# Fitting a minibinder to a bacterial RES domain-containing protein

The binder covers a surface of this bacterial RES domain-containing protein that is built mostly from loops, with short stretches of helix and a little strand. Basic side chains lie there alongside leucines, prolines and glycines.

Target sequence: MPAAYRIVKARHARAAFSGEGARLAGGRWSLPGDTVVYASASLALAAIETFVHLGESGLHLRFVHFRIEIPEGAAIERCTKPPPHWRAEPPRDESMRYGSRWLRSGRTAVLQGPSAIVPSESNYLLNPRHPDFRRIRIGRALPFVFDPRMWK

Starting sequence of the 85-residue minibinder: GKKELEEIIKKLKEVKKLYKQKSKEADKKALKLVKESIKIITNAKKPDNEILALLYELAELIEDGLDYGKKVEFTIKIVKEKLAQ

The predicted pose of the binder on its target:
Amino acid sequence: MPAAYRIVKARHARAAFSGEGARLAGGRWSLPGDTVVYASASLALAAIETFVHLGESGLHLRFVHFRIEIPEGAAIERCTKPPPHWRAEPPRDESMRYGSRWLRSGRTAVLQGPSAIVPSESNYLLNPRHPDFRRIRIGRALPFVFDPRMWK
Amino acid sequence: GKKELEEIIKKLKEVKKLYKQKSKEADKKALKLVKESIKIITNAKKPDNEILALLYELAELIEDGLDYGKKVEFTIKIVKEKLAQ
């Protein structure tokens, strides 16, 4: 039973699993308009995925993290052959459409794919509108503090 | 529609003016105007997802106390381009 981790700004804690952020802005694996939640296979990976977008102003922000337990009854689709340019910055159409096709298919509540930052490790996409999403256990919000030395 | 985009441009130009004041009080007023612009888009018959995403990103910058000058200028540019279509 894999665990996943999600870090959000503390002011977004109540809506952390709504998928609204990705719906508005899109993401590496989703187009704007599609409701999806991003998570990482480890808390450390989640921290790196968050940190790369913060800059020095991140010192002023408060974060929380969630542990997410994906039970064996919730099927996980795996992206074993990522599309071309999936690691590009900014994200390109190929990976965004790949994730959105999975999402719209309704096949599984979870898609596992490689991290563009640490490709040997995985991120997860969660579909909050999939019937099996209710089987996913979401822990309580706990404070997450980036070590201040990361801003040296 | 065009009327909604024109209203949003007026509000964003005021946000740009408030940005130049470099004060917390001006930033609070700017955030209010951006939130009003989001309401205008979400209440439109056919909300433009690109404009909505830009406005949401702008609001996030202001709420986080980050520099939003370039974002407001870019957002105005995009809304004007859509208005001209």

All structures and outcomes here are computed predictions, and none has been tested by experiment.

The starting binder docks mainly through its third helix. Its L52 and Y56 rest against target L24, while its E60, E63 and D64 pair with a basic patch formed by target K9 and R11. In the following loop, binder L66 touches target S57. Each mutant is made from the current lead, the best design so far, and compared with it. Edits always refer to binder positions.

## The basic patch and the central contacts

The first mutant combines E57I, E60S and E63A, and it ranks lower than the starting design. Binder E60 forms salt bridges with target K9 and R11 and a hydrogen bond with H12. Binder E63 also pairs with R11, whereas E57 has no consistent partner. The mutant cannot be placed reliably on the target. Lost charge pairing is a plausible cause, but the three edits cannot be separated.

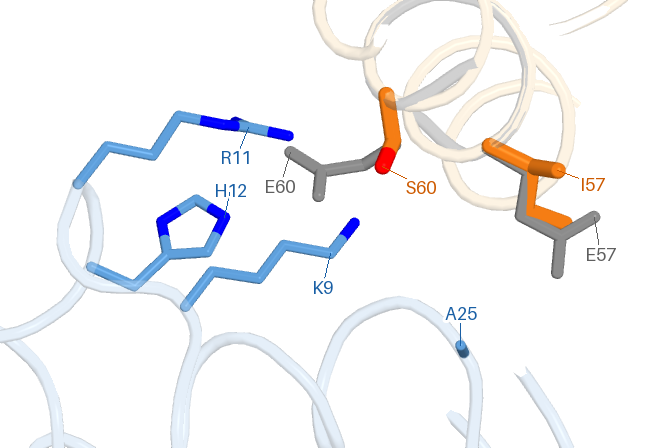
E60S and E57I are overlaid on the starting pose near target K9, R11, H12 and A25, with old side chains gray, new ones orange and target residues blue. The close-ups each come from a single predicted structure, whose polar contacts are dashed; some don't hold up in repeat predictions, and the text doesn't count them.

L61F ranks far higher. The binder's leucine makes no steady contact, but the phenylalanine lies against target H53, probably helped by its longer reach and flat face. The binder also shifts: its L52 meets target P32, its Y56 meets target A25, and its L66 meets target L61, while its E63 loses packing against R11. This mutant becomes the current lead.

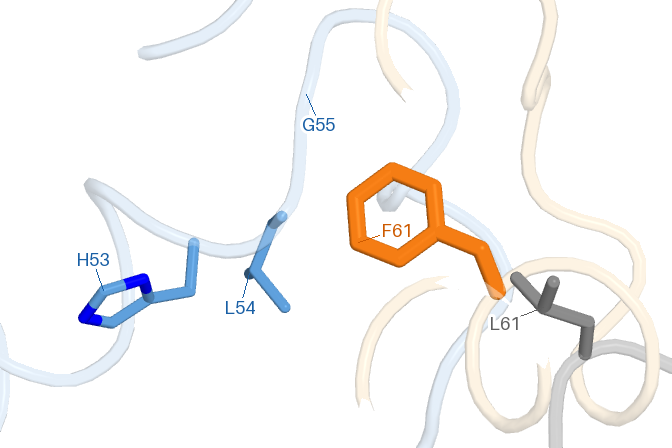
L61F is shown with target H53, L54 and G55.

L54Y is predicted to be severely damaging. Binder L54 sits against target P90, and with tyrosine there is no dependable model of the complex. The site may suit a compact nonpolar side chain and lack room for a phenol ring.

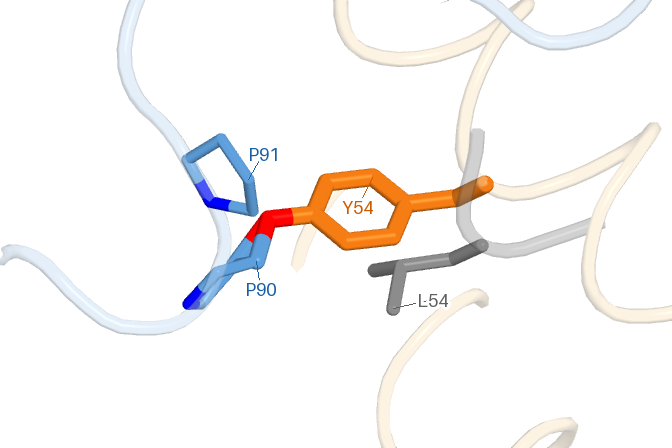
L54Y appears beside target P90 and P91.

With F61H, the ranking hardly moves. Histidine exchanges the packing against target H53 for a hydrogen bond to that residue's backbone. Both side chains are flat rings, and the polar contact may compensate for the smaller nonpolar surface. The current lead keeps F61.

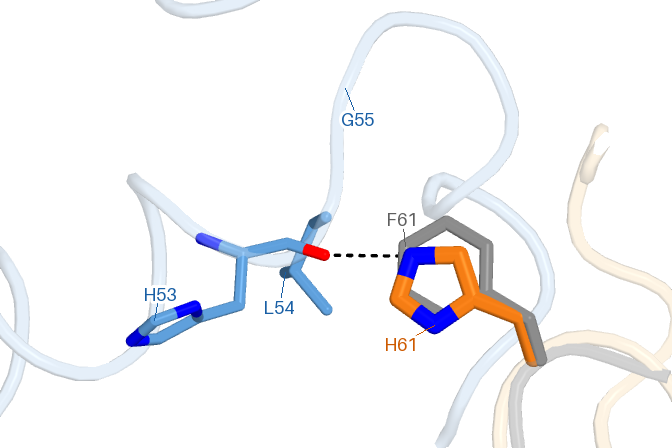
Target H53, L54 and G55 are drawn around F61H.

## The ends of the docking helix

Together, N49L, Y56I and D64F underperform badly in silico. In the current lead, N49 touches target P32, and Y56 covers target L24 and A25. Binder D64 pairs with target K9 and R11, lies against target K9 and L61, and makes a backbone hydrogen bond to target H60. The mutant has no convincing docked arrangement, and any of its edits could be responsible.

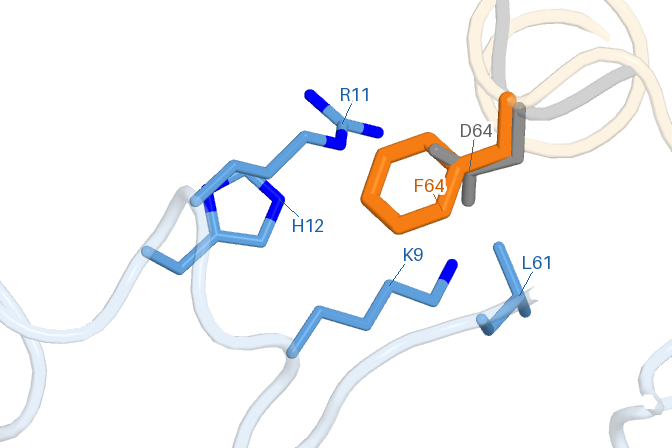
D64F is overlaid on the current lead's pose near target K9, R11, H12 and L61.

D64Q alone ranks far lower, and its placement on the target is uncertain. Glutamine can still form hydrogen bonds, but it is longer than aspartate and uncharged. The salt bridges to target K9 and R11, the short side chain's fit, or both therefore seem important.

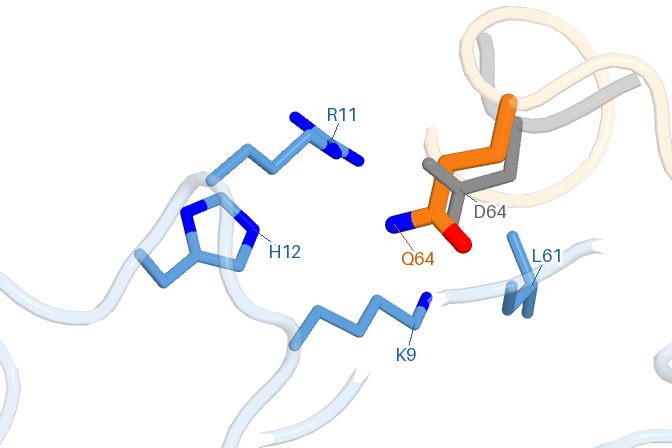
D64Q is superimposed on the current lead beside target K9, R11, H12 and L61.

N49M is predicted to destabilize the complex greatly. Asparagine contacts target P32 from the start of the helix, while the methionine mutant yields no trustworthy contacts to compare. A long, flexible side chain may be hard to accommodate there.

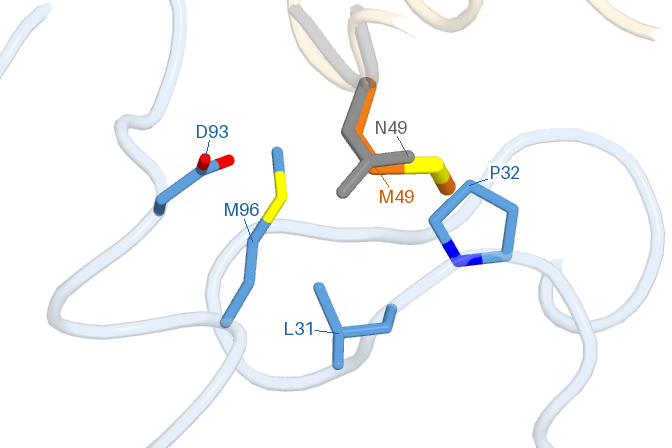
N49M is overlaid on the current lead's pose among target L31, P32, D93 and M96.

## The binder loop and its neighbors

L66V ranks lower. Leucine spans target S57 and L61, whereas valine reaches only the latter, and binder D64 loses its backbone hydrogen bond to target H60. The shorter side chain appears to seat this end of the binder less well.

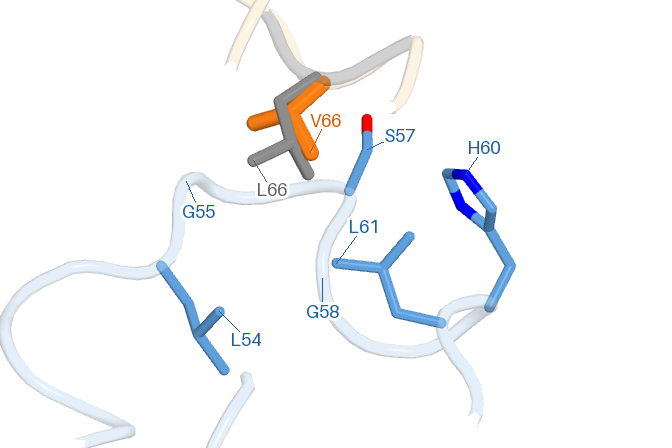
L66V is shown with the target segment containing S57, H60 and L61.

F61I falls far below the current lead in the ranking. The ring that meets target H53 is gone, and no reliable docking emerges. Since histidine is tolerated and leucine docks in the starting design, isoleucine's branching next to the backbone may be the difficulty.

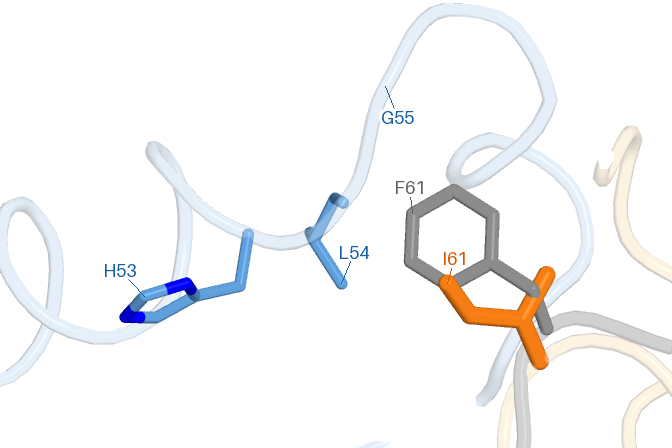
F61I appears next to target H53, L54 and G55.

The prediction for L66R is strongly damaging. A long, positive side chain replaces the leucine that touches target S57 and L61, and the binder's position becomes uncertain. Taken with the valine result, this suggests that the site prefers a nonpolar group with leucine's reach. The current lead still carries only L61F.

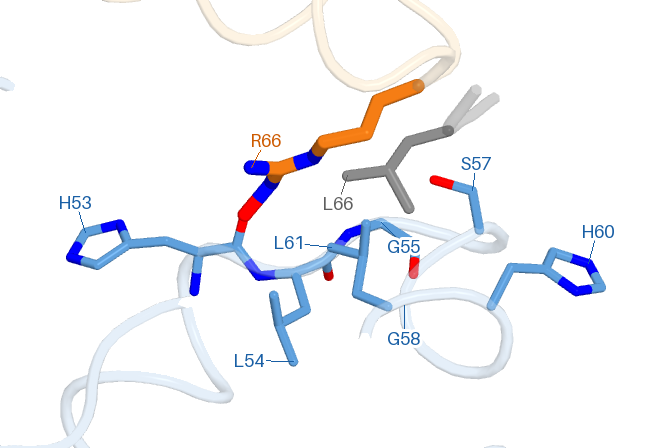
L66R is drawn with nearby target residues, including S57, H60 and L61.

## The glycine- and proline-containing loops

A53Y outperforms the current lead in silico by a wide margin. Alanine only grazes target A25, but tyrosine reaches target G27 and P91. Glycine leaves backbone exposed and proline offers a nonpolar ring, so both are plausible partners for an aromatic face.

Elsewhere, binder N49 gains a hydrogen bond to target D93 and contact with M96, and binder F61 reaches target L54. The links from binder E60 to target H12 and from binder L66 to target S57 are lost. A53Y joins L61F in the current lead.

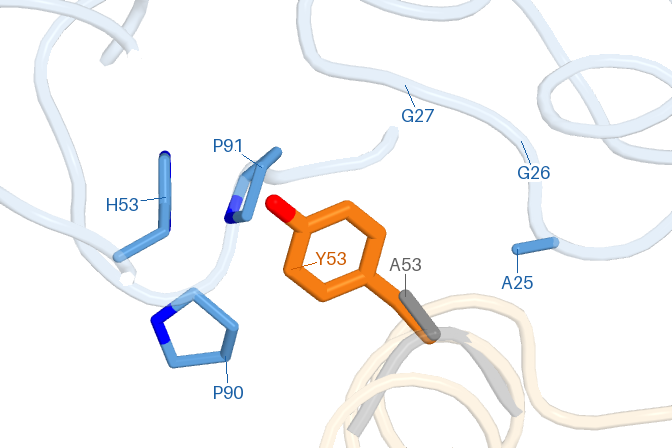
A53Y is shown among target A25, G26, G27, H53, P90 and P91.

N49P is predicted to be tolerated, with no real change in rank. Proline keeps the contacts with target P32 and M96 and adds L31, but gives up the hydrogen bond to D93. Binder E50 gains polar contacts with target R92 and D93, and binder E60 regains target H12, while binder F61 and L66 leave target L54. Proline is compact and often fits a helix's first turn, which may distinguish it from methionine, although that edit was made before A53Y. The current lead is unchanged.

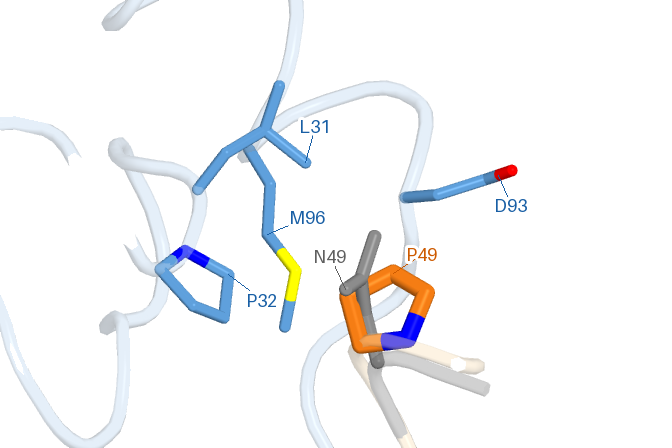
Target L31, P32, D93 and M96 surround N49P.

Y56E ranks far lower. Tyrosine covers target L24 and A25, and the glutamate mutant has no credible placement. A carboxylate is probably a poor substitute for a ring on this nonpolar spot.

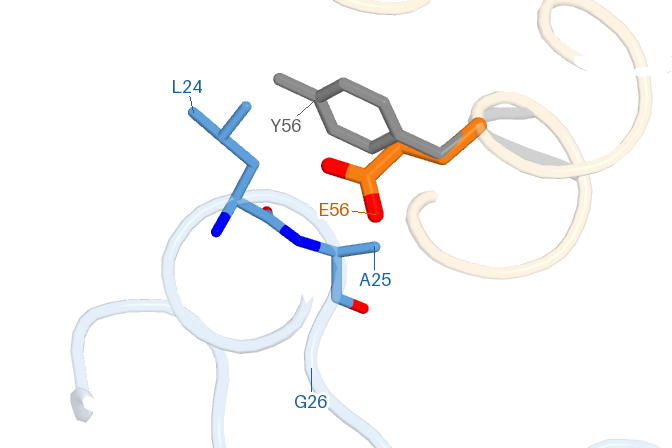
Y56E is overlaid on the current lead's pose by target L24, A25 and G26.

## The fourth helix and the interface rim

I78M, in the binder's fourth helix, ranks level with the current lead. Either side chain touches target P90, so methionine seems to do the same nonpolar job. Binder E50 gains a hydrogen bond to the backbone of target D93 but also approaches its negative charge, and binder N49 loses target D93 and M96. The edit is not kept.

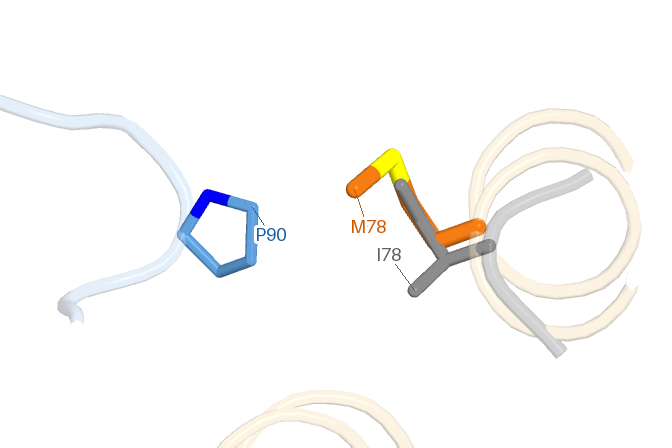
I78M is drawn beside target P90.

L52Q leaves the ranking essentially unchanged. Glutamine preserves the contact with target P32 and adds a hydrogen bond to the backbone of target L24. Binder L66 regains target S57, though it and F61 lose target L54. The position apparently accepts a polar group that finds a partner, but the current lead retains leucine.

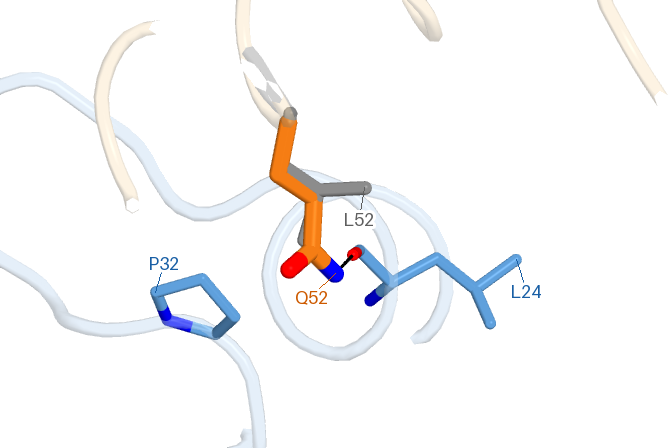
L52Q appears with target L24 and P32.

G69S is predicted to be neutral. Neither glycine nor serine makes a lasting contact with the target, which fits that result. Binder E60 recovers its hydrogen bond to target H12, and binder L66 loses target L54. This edit is also left behind.

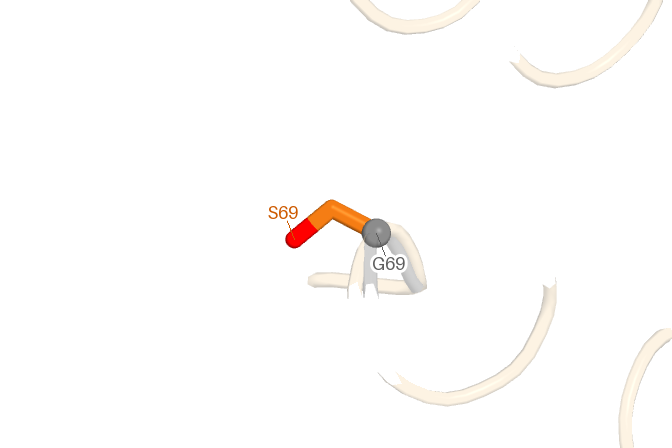
G69S is shown with no target residue close enough to draw.

## Along the docking helix

The mutant carrying E50F, L54S and E60Y underperforms greatly in silico. The original side chains contact target R92, P90 and the K9/R11 pair, respectively, and without them the complex cannot be modelled with confidence. Losing nonpolar packing and salt bridges together is a likely explanation, though no single edit can be blamed.

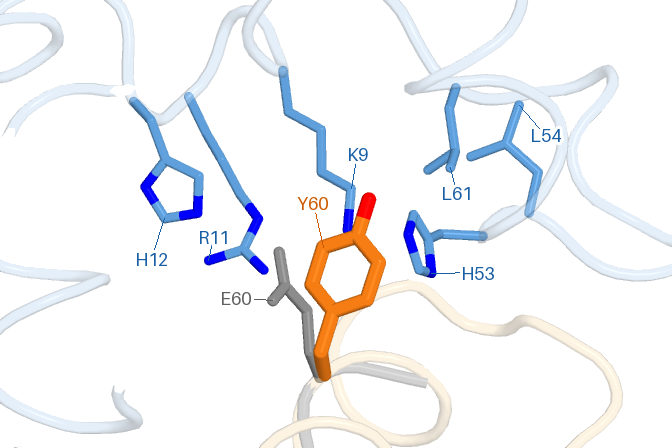
E60Y is overlaid on the current lead's pose near target residues including K9, R11, H12 and H53.

F61L, which restores the starting residue, ranks about the same as the current lead. Phenylalanine rests on target H53, L54 and G55, while leucine only brushes them. Binder F74 gains contact with target E89, and binder E60 loses its salt bridge to target R11. The ring that mattered so much earlier now adds little, perhaps because binder Y53 helps hold the pose. An edit's value can thus depend on the rest of the sequence. F61 stays.

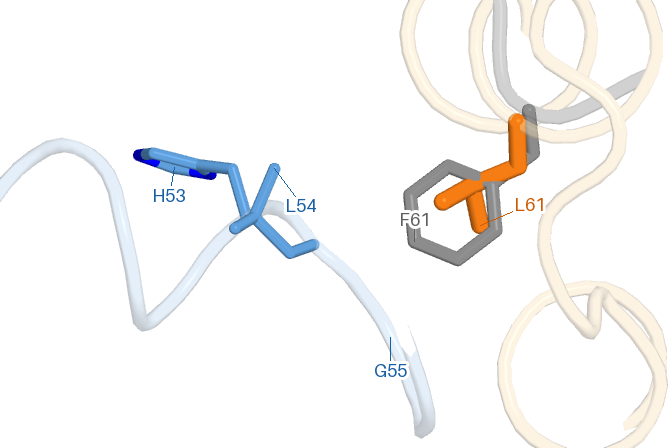
F61L is shown against target H53, L54 and G55.

Combining N49P, E50I and L52V is predicted to be advantageous. Proline touches target L31, P32 and M96, without asparagine's hydrogen bond to D93. Isoleucine meets target P90, where glutamate lay against R92, and valine keeps target P32 while adding A25. Binder E60 regains target H12, whereas binder F61 loses target L54 and binder K70 loses a salt bridge to target E56.

Broader nonpolar packing may explain the gain. N49P alone is neutral, so at least one other edit is needed, but their shares are unknown. All three are kept.

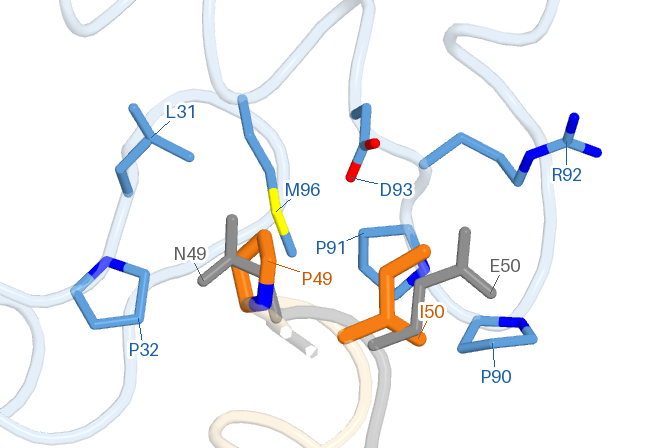
N49P and E50I are drawn with target L31, P32, P90, P91, R92, D93 and M96.

## The whole interface

The best design carries N49P, E50I, L52V, A53Y and L61F. It ranks far higher than the start, and its interface is predicted with confidence.

Final sequence: GKKELEEIIKKLKEVKKLYKQKSKEADKKALKLVKESIKIITNAKKPDPIIVYLLYELAEFIEDGLDYGKKVEFTIKIVKEKLAQ

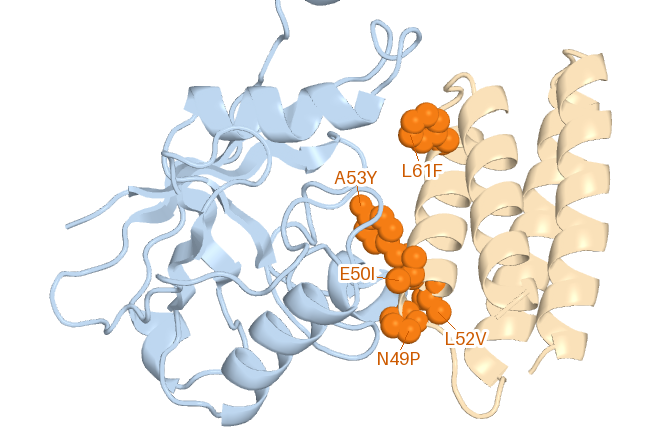
The final complex shows the target in pale blue and the binder in pale orange, with side chains that differ from the start as orange spheres.

The predictions favor a helix that presents acidic side chains at one end and nonpolar ones toward the other. Binder D64, supported by E60 and E63, faces target K9 and R11, although only D64 is tested alone. Tyrosine at binder position 53 covers target G27 and P91, and another at 56 covers target L24 and A25. Leucine suits binder position 54, against target P90, and position 66, against target S57 and L61. At binder position 61, phenylalanine or histidine suits target H53, with leucine comparable once Y53 is present. Binder P49, I50 and V52 are favored as a group against the proline-containing loops.

The predictions argue against replacing the binder's acidic cluster, and against glutamate at 56, tyrosine at 54, methionine at 49, isoleucine at 61, or a shorter or positively charged side chain at 66.